The target is a bacterial NIPSNAP domain-containing protein. The site combines a helical surface, carrying both acidic and aromatic side chains, with an adjacent stretch of β-sheet.

Target sequence: MIIERLTFHVKYGQGDALLGVIREFSKKFASELTGSNNGFRVCTDQTGPMFTVTWDTEFPNLKTWADFEEKSQSVFAREDWQAWFAKMQPLVERGERQLLSVVDM

The starting binder is a 76-residue helical miniprotein: SIPKKLVREIQEKLKKIYEVARQGEGEEEFQRLEREKNALVKELIEVAGDEFEKYKKFSESFNDFEIAPLIHRVLN

Folding the sequences together gives this model.
């Protein structure tokens, strides 16, 4: 199992605005991009650095991740997606990506 | 302006990354290709100047949604 984790370090006071923009993504793009993937999760940090948002997507394996990423390239090039991304960009100071392999314990 | 050759190199690295990932048996190769792609993206940002200033803050390990619009804009 693979987790792609995006971490957004949000500008001071913009956490609720970012969550709103992410909810708009869910309405407009989620079924197109995520399809039947059930591992989509957005979290805020309750105790750590304030204004941190994580966005996790789970994939059964690396092949499924690659298929998703390749499909996403054409969507990310579209004007409607770029208009959404332009709302998100000014809310974020810094972003990070991790591609994690889940270890069975 | 943005050098198309460098953008094509990044695009080709992405294609190889997806190919290796689909095979499921190239963890070292996958990690190497990812590092090479990230180095090319970093180089692109350094030479692209102000047009991509907004992307410099999103991590040295760029996410595809940050790079896809750049690739599409430059090559199309």
């Amino acid at each position: 199992m693979i987790i792609e984790r995006l971490t957004f370090h949000v500008k001071y006071g913009q956490g609720d605005a970012l969550l709103g923009v992410i909810r708009e993504f869910s309405k407009k793009f989620a079924s197109e991009l995520t399809g039947s993937n059930n591992g989509f999760r957005v979290c805020t940090d309750q105790t750590g650095p304030m204004f941190t948002v994580t966005w996790d997507t789970e994939f059964p394996n690396l092949k499924t991740w690659a298929d998703f990423e390749e499909k996403s390239q054409s969507v990310f090039a579209r004007e409607d997606w770029q208009a959404w991304f332009a709302k998100m960009q000014p809310l974020v100071e810094r972003g990070e990506r991790q591609l994690l392999s889940v270890v069975d314990m | 302006s943005i050098p198309k050759k460098l953008v094509r190199e990044i695009q080709e690295k992405l294609k190889k990354i997806y190919e290796v990932a689909r095979q499921g048996e190239g963890e070292e190769e996958f990690q190497r290709l990812e590092r090479e792609k990230n180095a090319l993206v970093k180089e692109l940002i350094e030479v692209a100047g102000d047009e991509f200033e907004k992307y410099k803050k999103f991590s040295e390990s760029f996410n595809d949604f940050e790079i896809a619009p750049l690739i599409h804009r430059v090559l199309n």

Every structure and binding outcome described here is a computed prediction, not a measurement.

## Variant 1: position 34

The first swap is E to P at position 34, in the binder's second helix, where glutamate forms a salt bridge with target R97. It is predicted to weaken binding sharply, and no reliable pose emerges. Proline removes the charge and tends to disrupt helices; either could be responsible.

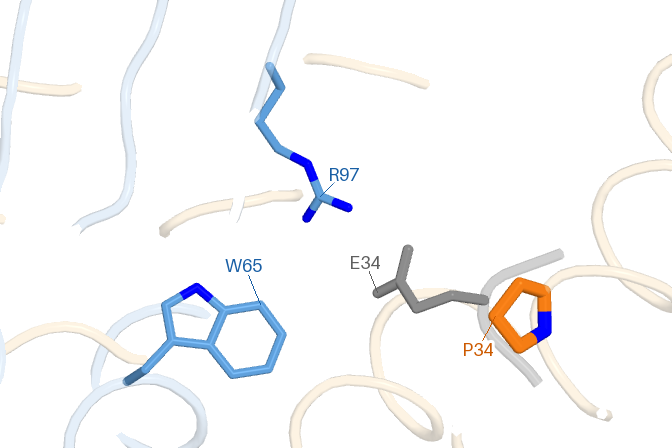
E to P at position 34, overlaid on the earlier pose near target W65 and R97, with the old side chain gray, the new one orange and target residues blue. Only one of the repeated predictions is pictured each time, with dashes for its possible hydrogen bonds; only those that persist from model to model count as bonds in the text.

## Variant 2: position 18

Y to S at position 18, in the first helix, replaces a ring resting on target W65, A66, E69 and E70. Binding is predicted to diminish, and the binder's placement becomes uncertain. Serine is probably too short to cover this patch.

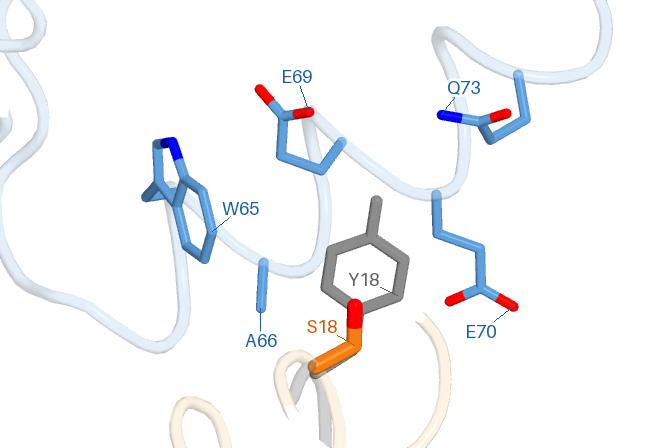
Y to S at position 18, beside target W65, A66, E69 and E70.

## Variant 3: positions 21 and 66

A to Y at position 21 comes with E to Y at position 66. The alanine sits against target L62 and W65, while the glutamate grazes target F85. The pair is predicted to weaken binding, leaving no trustworthy pose. Crowding at 21 is plausible, though neither swap is tested alone.

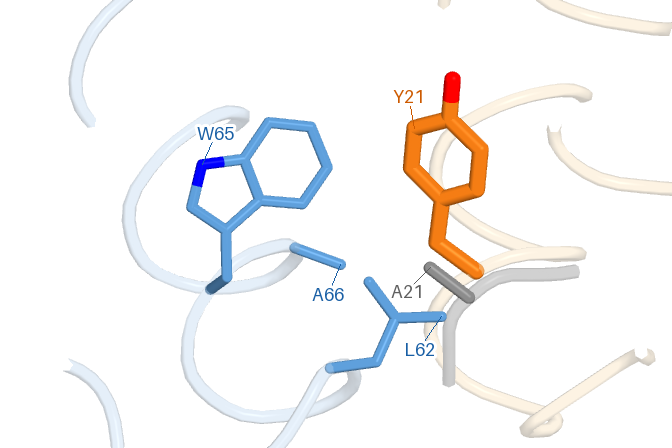
A to Y at position 21, near target L62, W65 and A66.

## Variant 4: positions 18 and 22

This variant combines Y to D at position 18 with R to E at position 22. The tyrosine covers the target helix around A66; the arginine touches target K63 and forms salt bridges with D67 and E70. Predicted binding weakens greatly, with no dependable pose. Two new negative charges facing an acidic surface probably repel it.

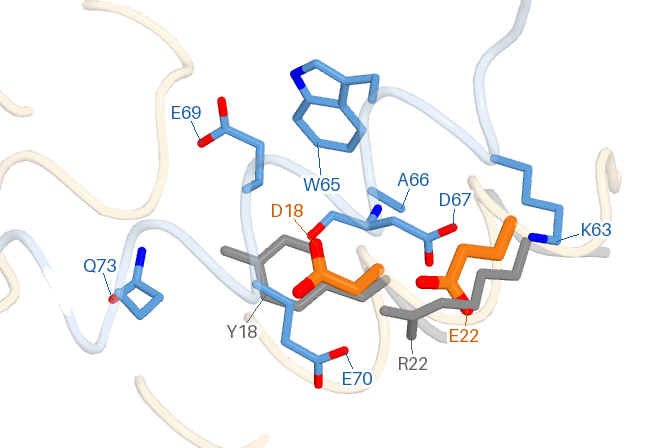
Y to D at position 18 and R to E at position 22, overlaid on the earlier pose near target D67, E69 and E70.

## Variant 5: positions 21 and 59

A to I at position 21, against target L62 and W65, accompanies S to N at position 59, a loop residue that touches target E96 and shares a backbone hydrogen bond with G95. Together they are predicted to diminish binding severely. No convincing pose remains, so either extra bulk at 21 or a disturbed loop could be the cause.

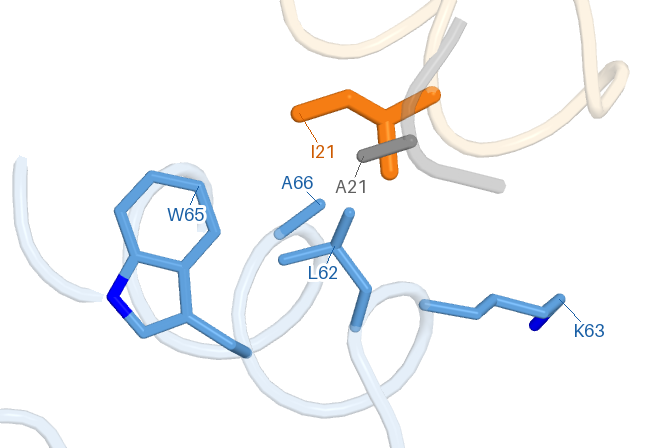
A to I at position 21, beside target L62, W65 and A66.

## Variant 6: position 61

S to V at position 61 changes a loop residue that only brushes target R97. The swap is predicted to weaken binding greatly, and the pose becomes unreliable. So light a contact does not explain this; branched, nonpolar valine may not suit the loop's shape.

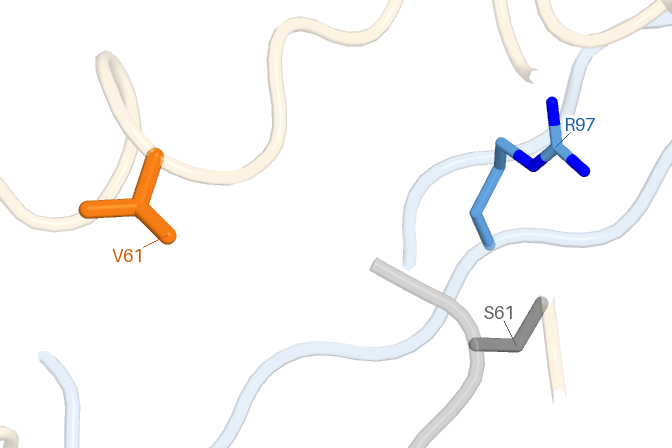
S to V at position 61, overlaid on the earlier pose beside target R97.

## Variant 7: position 72

H to W at position 72, in the fourth helix, replaces a residue just reaching target A77. Predicted binding is essentially unchanged. Tryptophan lies more fully against that alanine, but this peripheral contact seems to add little.

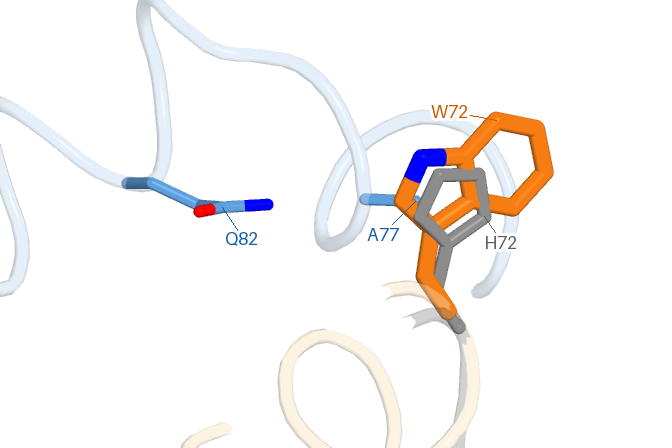
H to W at position 72, near target A77 and Q82.

## Variant 8: position 30

F to M at position 30, in the second helix, removes a ring touching target L62, W65 and L99. Binding is predicted to stay about level. Methionine keeps only the L62 contact, suggesting the ring is dispensable.

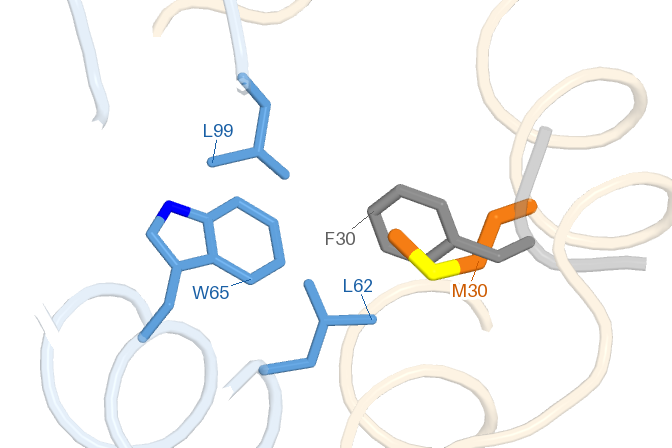
F to M at position 30, with target L62, W65 and L99.

## Variant 9: positions 22 and 55

R to E at position 22 returns, now with Y to M at position 55, in the third helix. The arginine pairs with target D67 and E70, and the tyrosine leans on target F85. This combination is predicted to diminish binding sharply, without a credible pose. Charge reversal is again a likely contributor, although it is never isolated.

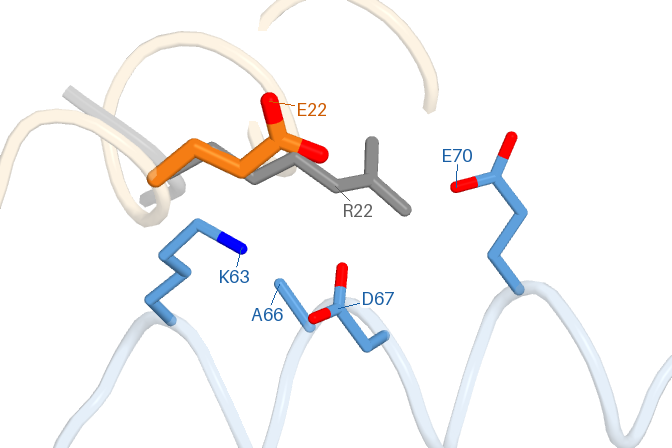
R to E at position 22, facing target K63, D67 and E70.

## Variant 10: positions 18 and 68

Y to L at position 18, over target W65, A66, E69 and E70, joins A to L at position 68, which touches target F76. Predicted binding hardly shifts. Binder L18 keeps all but the E69 contact, L68 adds target Q73, and F62 reaches the target's sheet, while D64 loses a hydrogen bond to target Q73. Gains and losses may cancel.

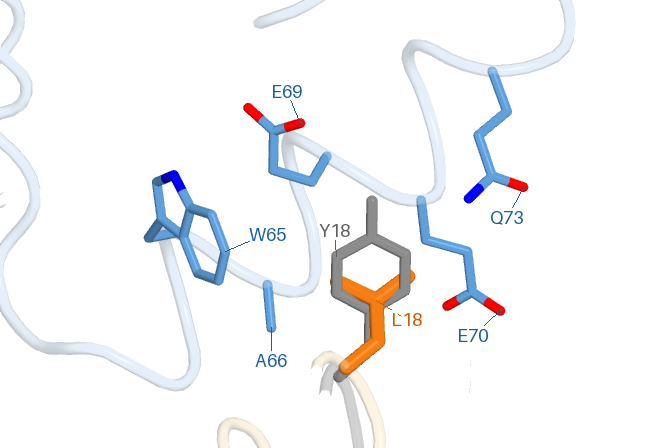
Y to L at position 18, near target W65, A66 and E70.

## Variant 11: positions 18 and 68

The same two residues, contacting the target's W65 patch and F76, now undergo Y to T at position 18 and A to G at position 68. The swaps are predicted to weaken binding. Threonine touches only target A66, and glycine scarcely reaches target Q73 and F76. Lost packing is a likely reason, and glycine may also loosen its helix.

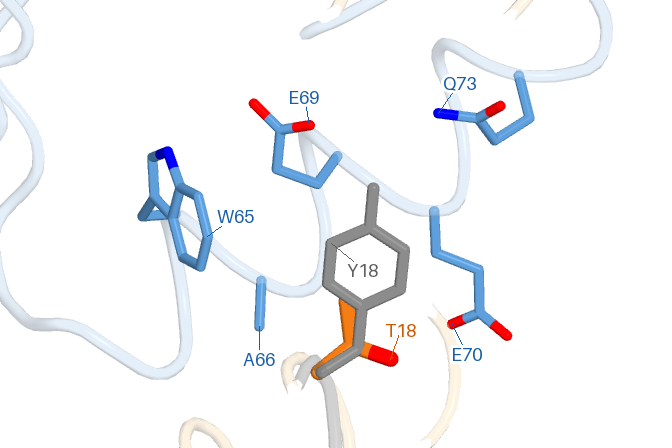
Y to T at position 18, near target W65, A66 and E70.

## Variant 12: position 18

Y to R at position 18 again replaces the ring on target W65, A66, E69 and E70. This swap is predicted to boost binding, and the variant becomes the best design so far. Arginine gives up W65 but keeps the other three, while binder F58 gains target L6 and R97. A long, positive side chain probably suits the acidic patch, although no salt bridge appears.

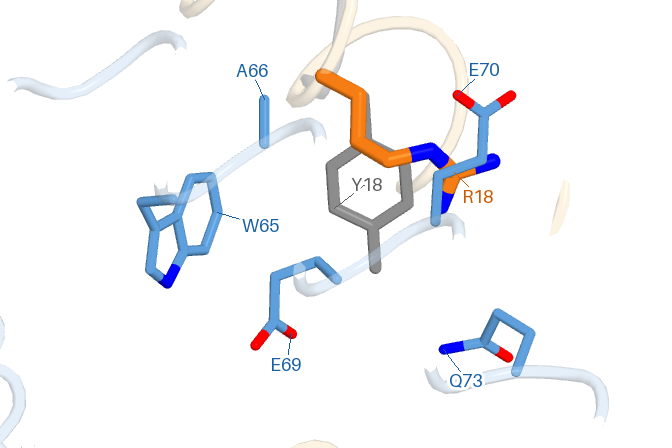
Y to R at position 18, beside target A66, E69 and E70.

## Variant 13: positions 61 and 69

With binder R18 in place, S to N at position 61 accompanies P to Y at position 69. The serine now hydrogen-bonds to target R97, and the proline touches target F85. The pair is predicted to strengthen binding, and both swaps carry forward. Binder N61 makes a backbone-to-backbone hydrogen bond with target R97, Y69 keeps the F85 contact, and F65 gains target W84. Better pairing with the strand, removal of a helical proline, or both may help.

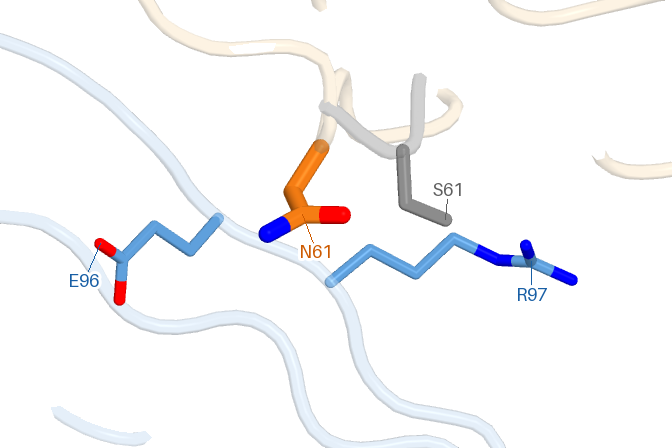
S to N at position 61, near target E96 and R97.

## Variant 14: positions 34 and 65

E to I at position 34 replaces the salt-bridge partner of target R97. F to R at position 65 replaces a ring nestled among target L6, W55, F76, W81, W84 and F85. A large loss of binding is predicted. Isoleucine only skims R97; arginine pairs with target E4 but keeps just F76 and W81 from the pocket. The broken bridge and a charge in hydrophobic surroundings could each be costly.

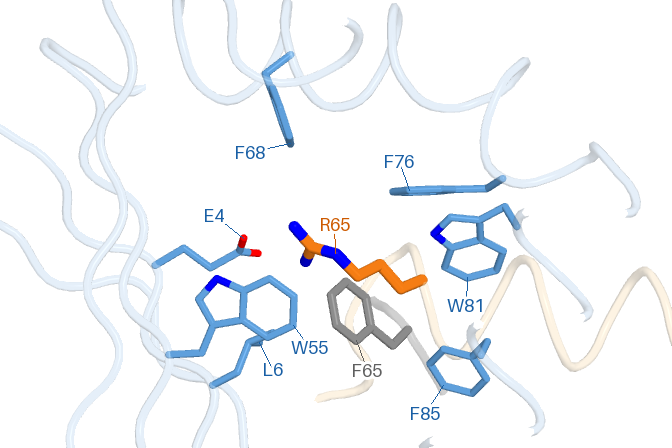
F to R at position 65, among target E4, F76, W81 and F85.

## Variant 15: positions 65 and 72

F to M at position 65, in that aromatic pocket, comes with H to N at position 72, where histidine now hydrogen-bonds to target E79 and touches Q82. The swaps are predicted to boost binding, giving a new best design so far. Methionine retains all five aromatic neighbours, asparagine keeps Q82, and binder Y69 gains target A86. A flexible, nonpolar chain may fit the pocket better, but the credit cannot be divided.

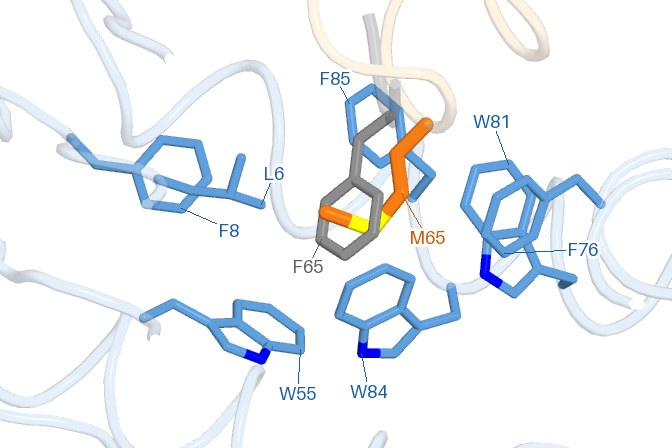
F to M at position 65, amid target W55, F76, W81, W84 and F85.

## Variant 16: positions 17 and 64

I to V at position 17, against target W65, is paired with D to P at position 64, which sits close to the similarly charged target E69. Little change in binding is predicted, so neither is kept. Valine still touches W65, and proline's backbone hydrogen-bonds to target Q73. Removing the apparent repulsion brings no net benefit, which the contacts leave unexplained.

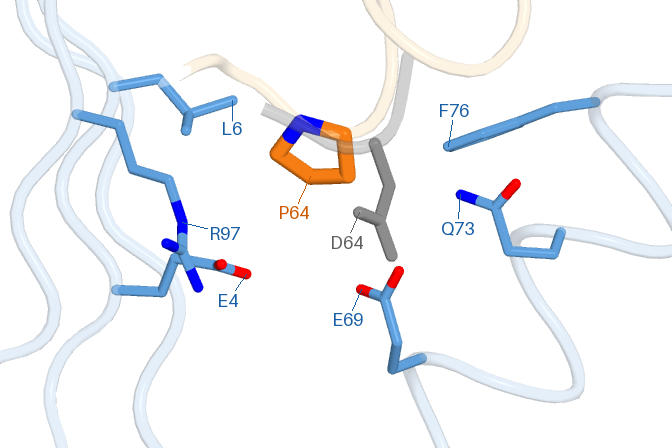
D to P at position 64, near target E69, Q73 and F76.

## Variant 17: positions 58 and 65

F to H at position 58 alters a loop residue lying along target V92 to G95 and bonding to G95's backbone. M to K at position 65 alters the aromatic pocket's occupant. Binding is predicted to weaken. Histidine loses target V92 and E93, while lysine loses target W84 and gains F25. Reduced strand coverage and a charge among aromatic rings are both plausible causes.

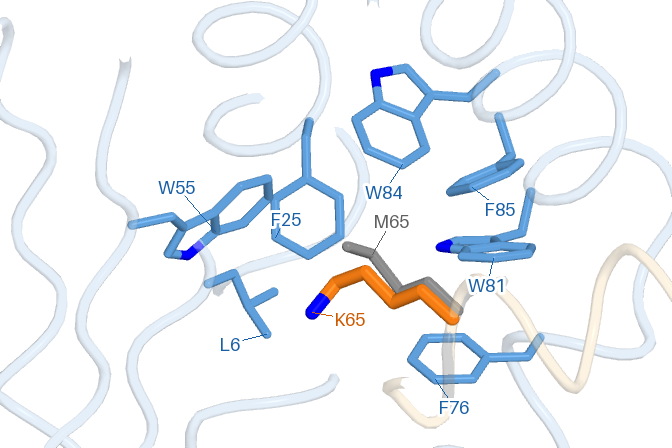
M to K at position 65, among target F25, W55, F76, W81 and F85.

## What the target wants

The best design overall is variant 15, carrying R18, N61, M65, Y69 and N72. It has a confidently modelled interface and is predicted to strengthen binding greatly over the start.

Final sequence: SIPKKLVREIQEKLKKIREVARQGEGEEEFQRLEREKNALVKELIEVAGDEFEKYKKFSENFNDMEIAYLINRVLN

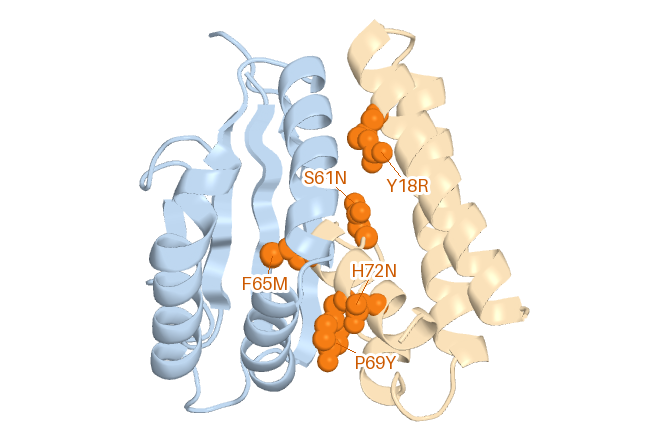
The final complex, with the target pale blue, the binder pale orange and side chains that differ from the start as orange spheres.

Against the target's acidic helix, the predictions favor arginine at binder positions 18 and 22, with a small alanine at 21. Along the sheet, they favor binder F58 and S59 near target G95, and polar N61 and acidic E34 beside target R97. In the aromatic pocket they favor a nonpolar side chain at binder position 65, with methionine in the best design and Y69 nearby on target F85. Binder positions 30 and 72 appear more tolerant.

The predictions argue against short side chains at 18, proline at 34 and valine at 61. With less certainty, because the swaps came in pairs, they also disfavor negative charge at 18 or 22, bulk at 21 and positive charge at 65.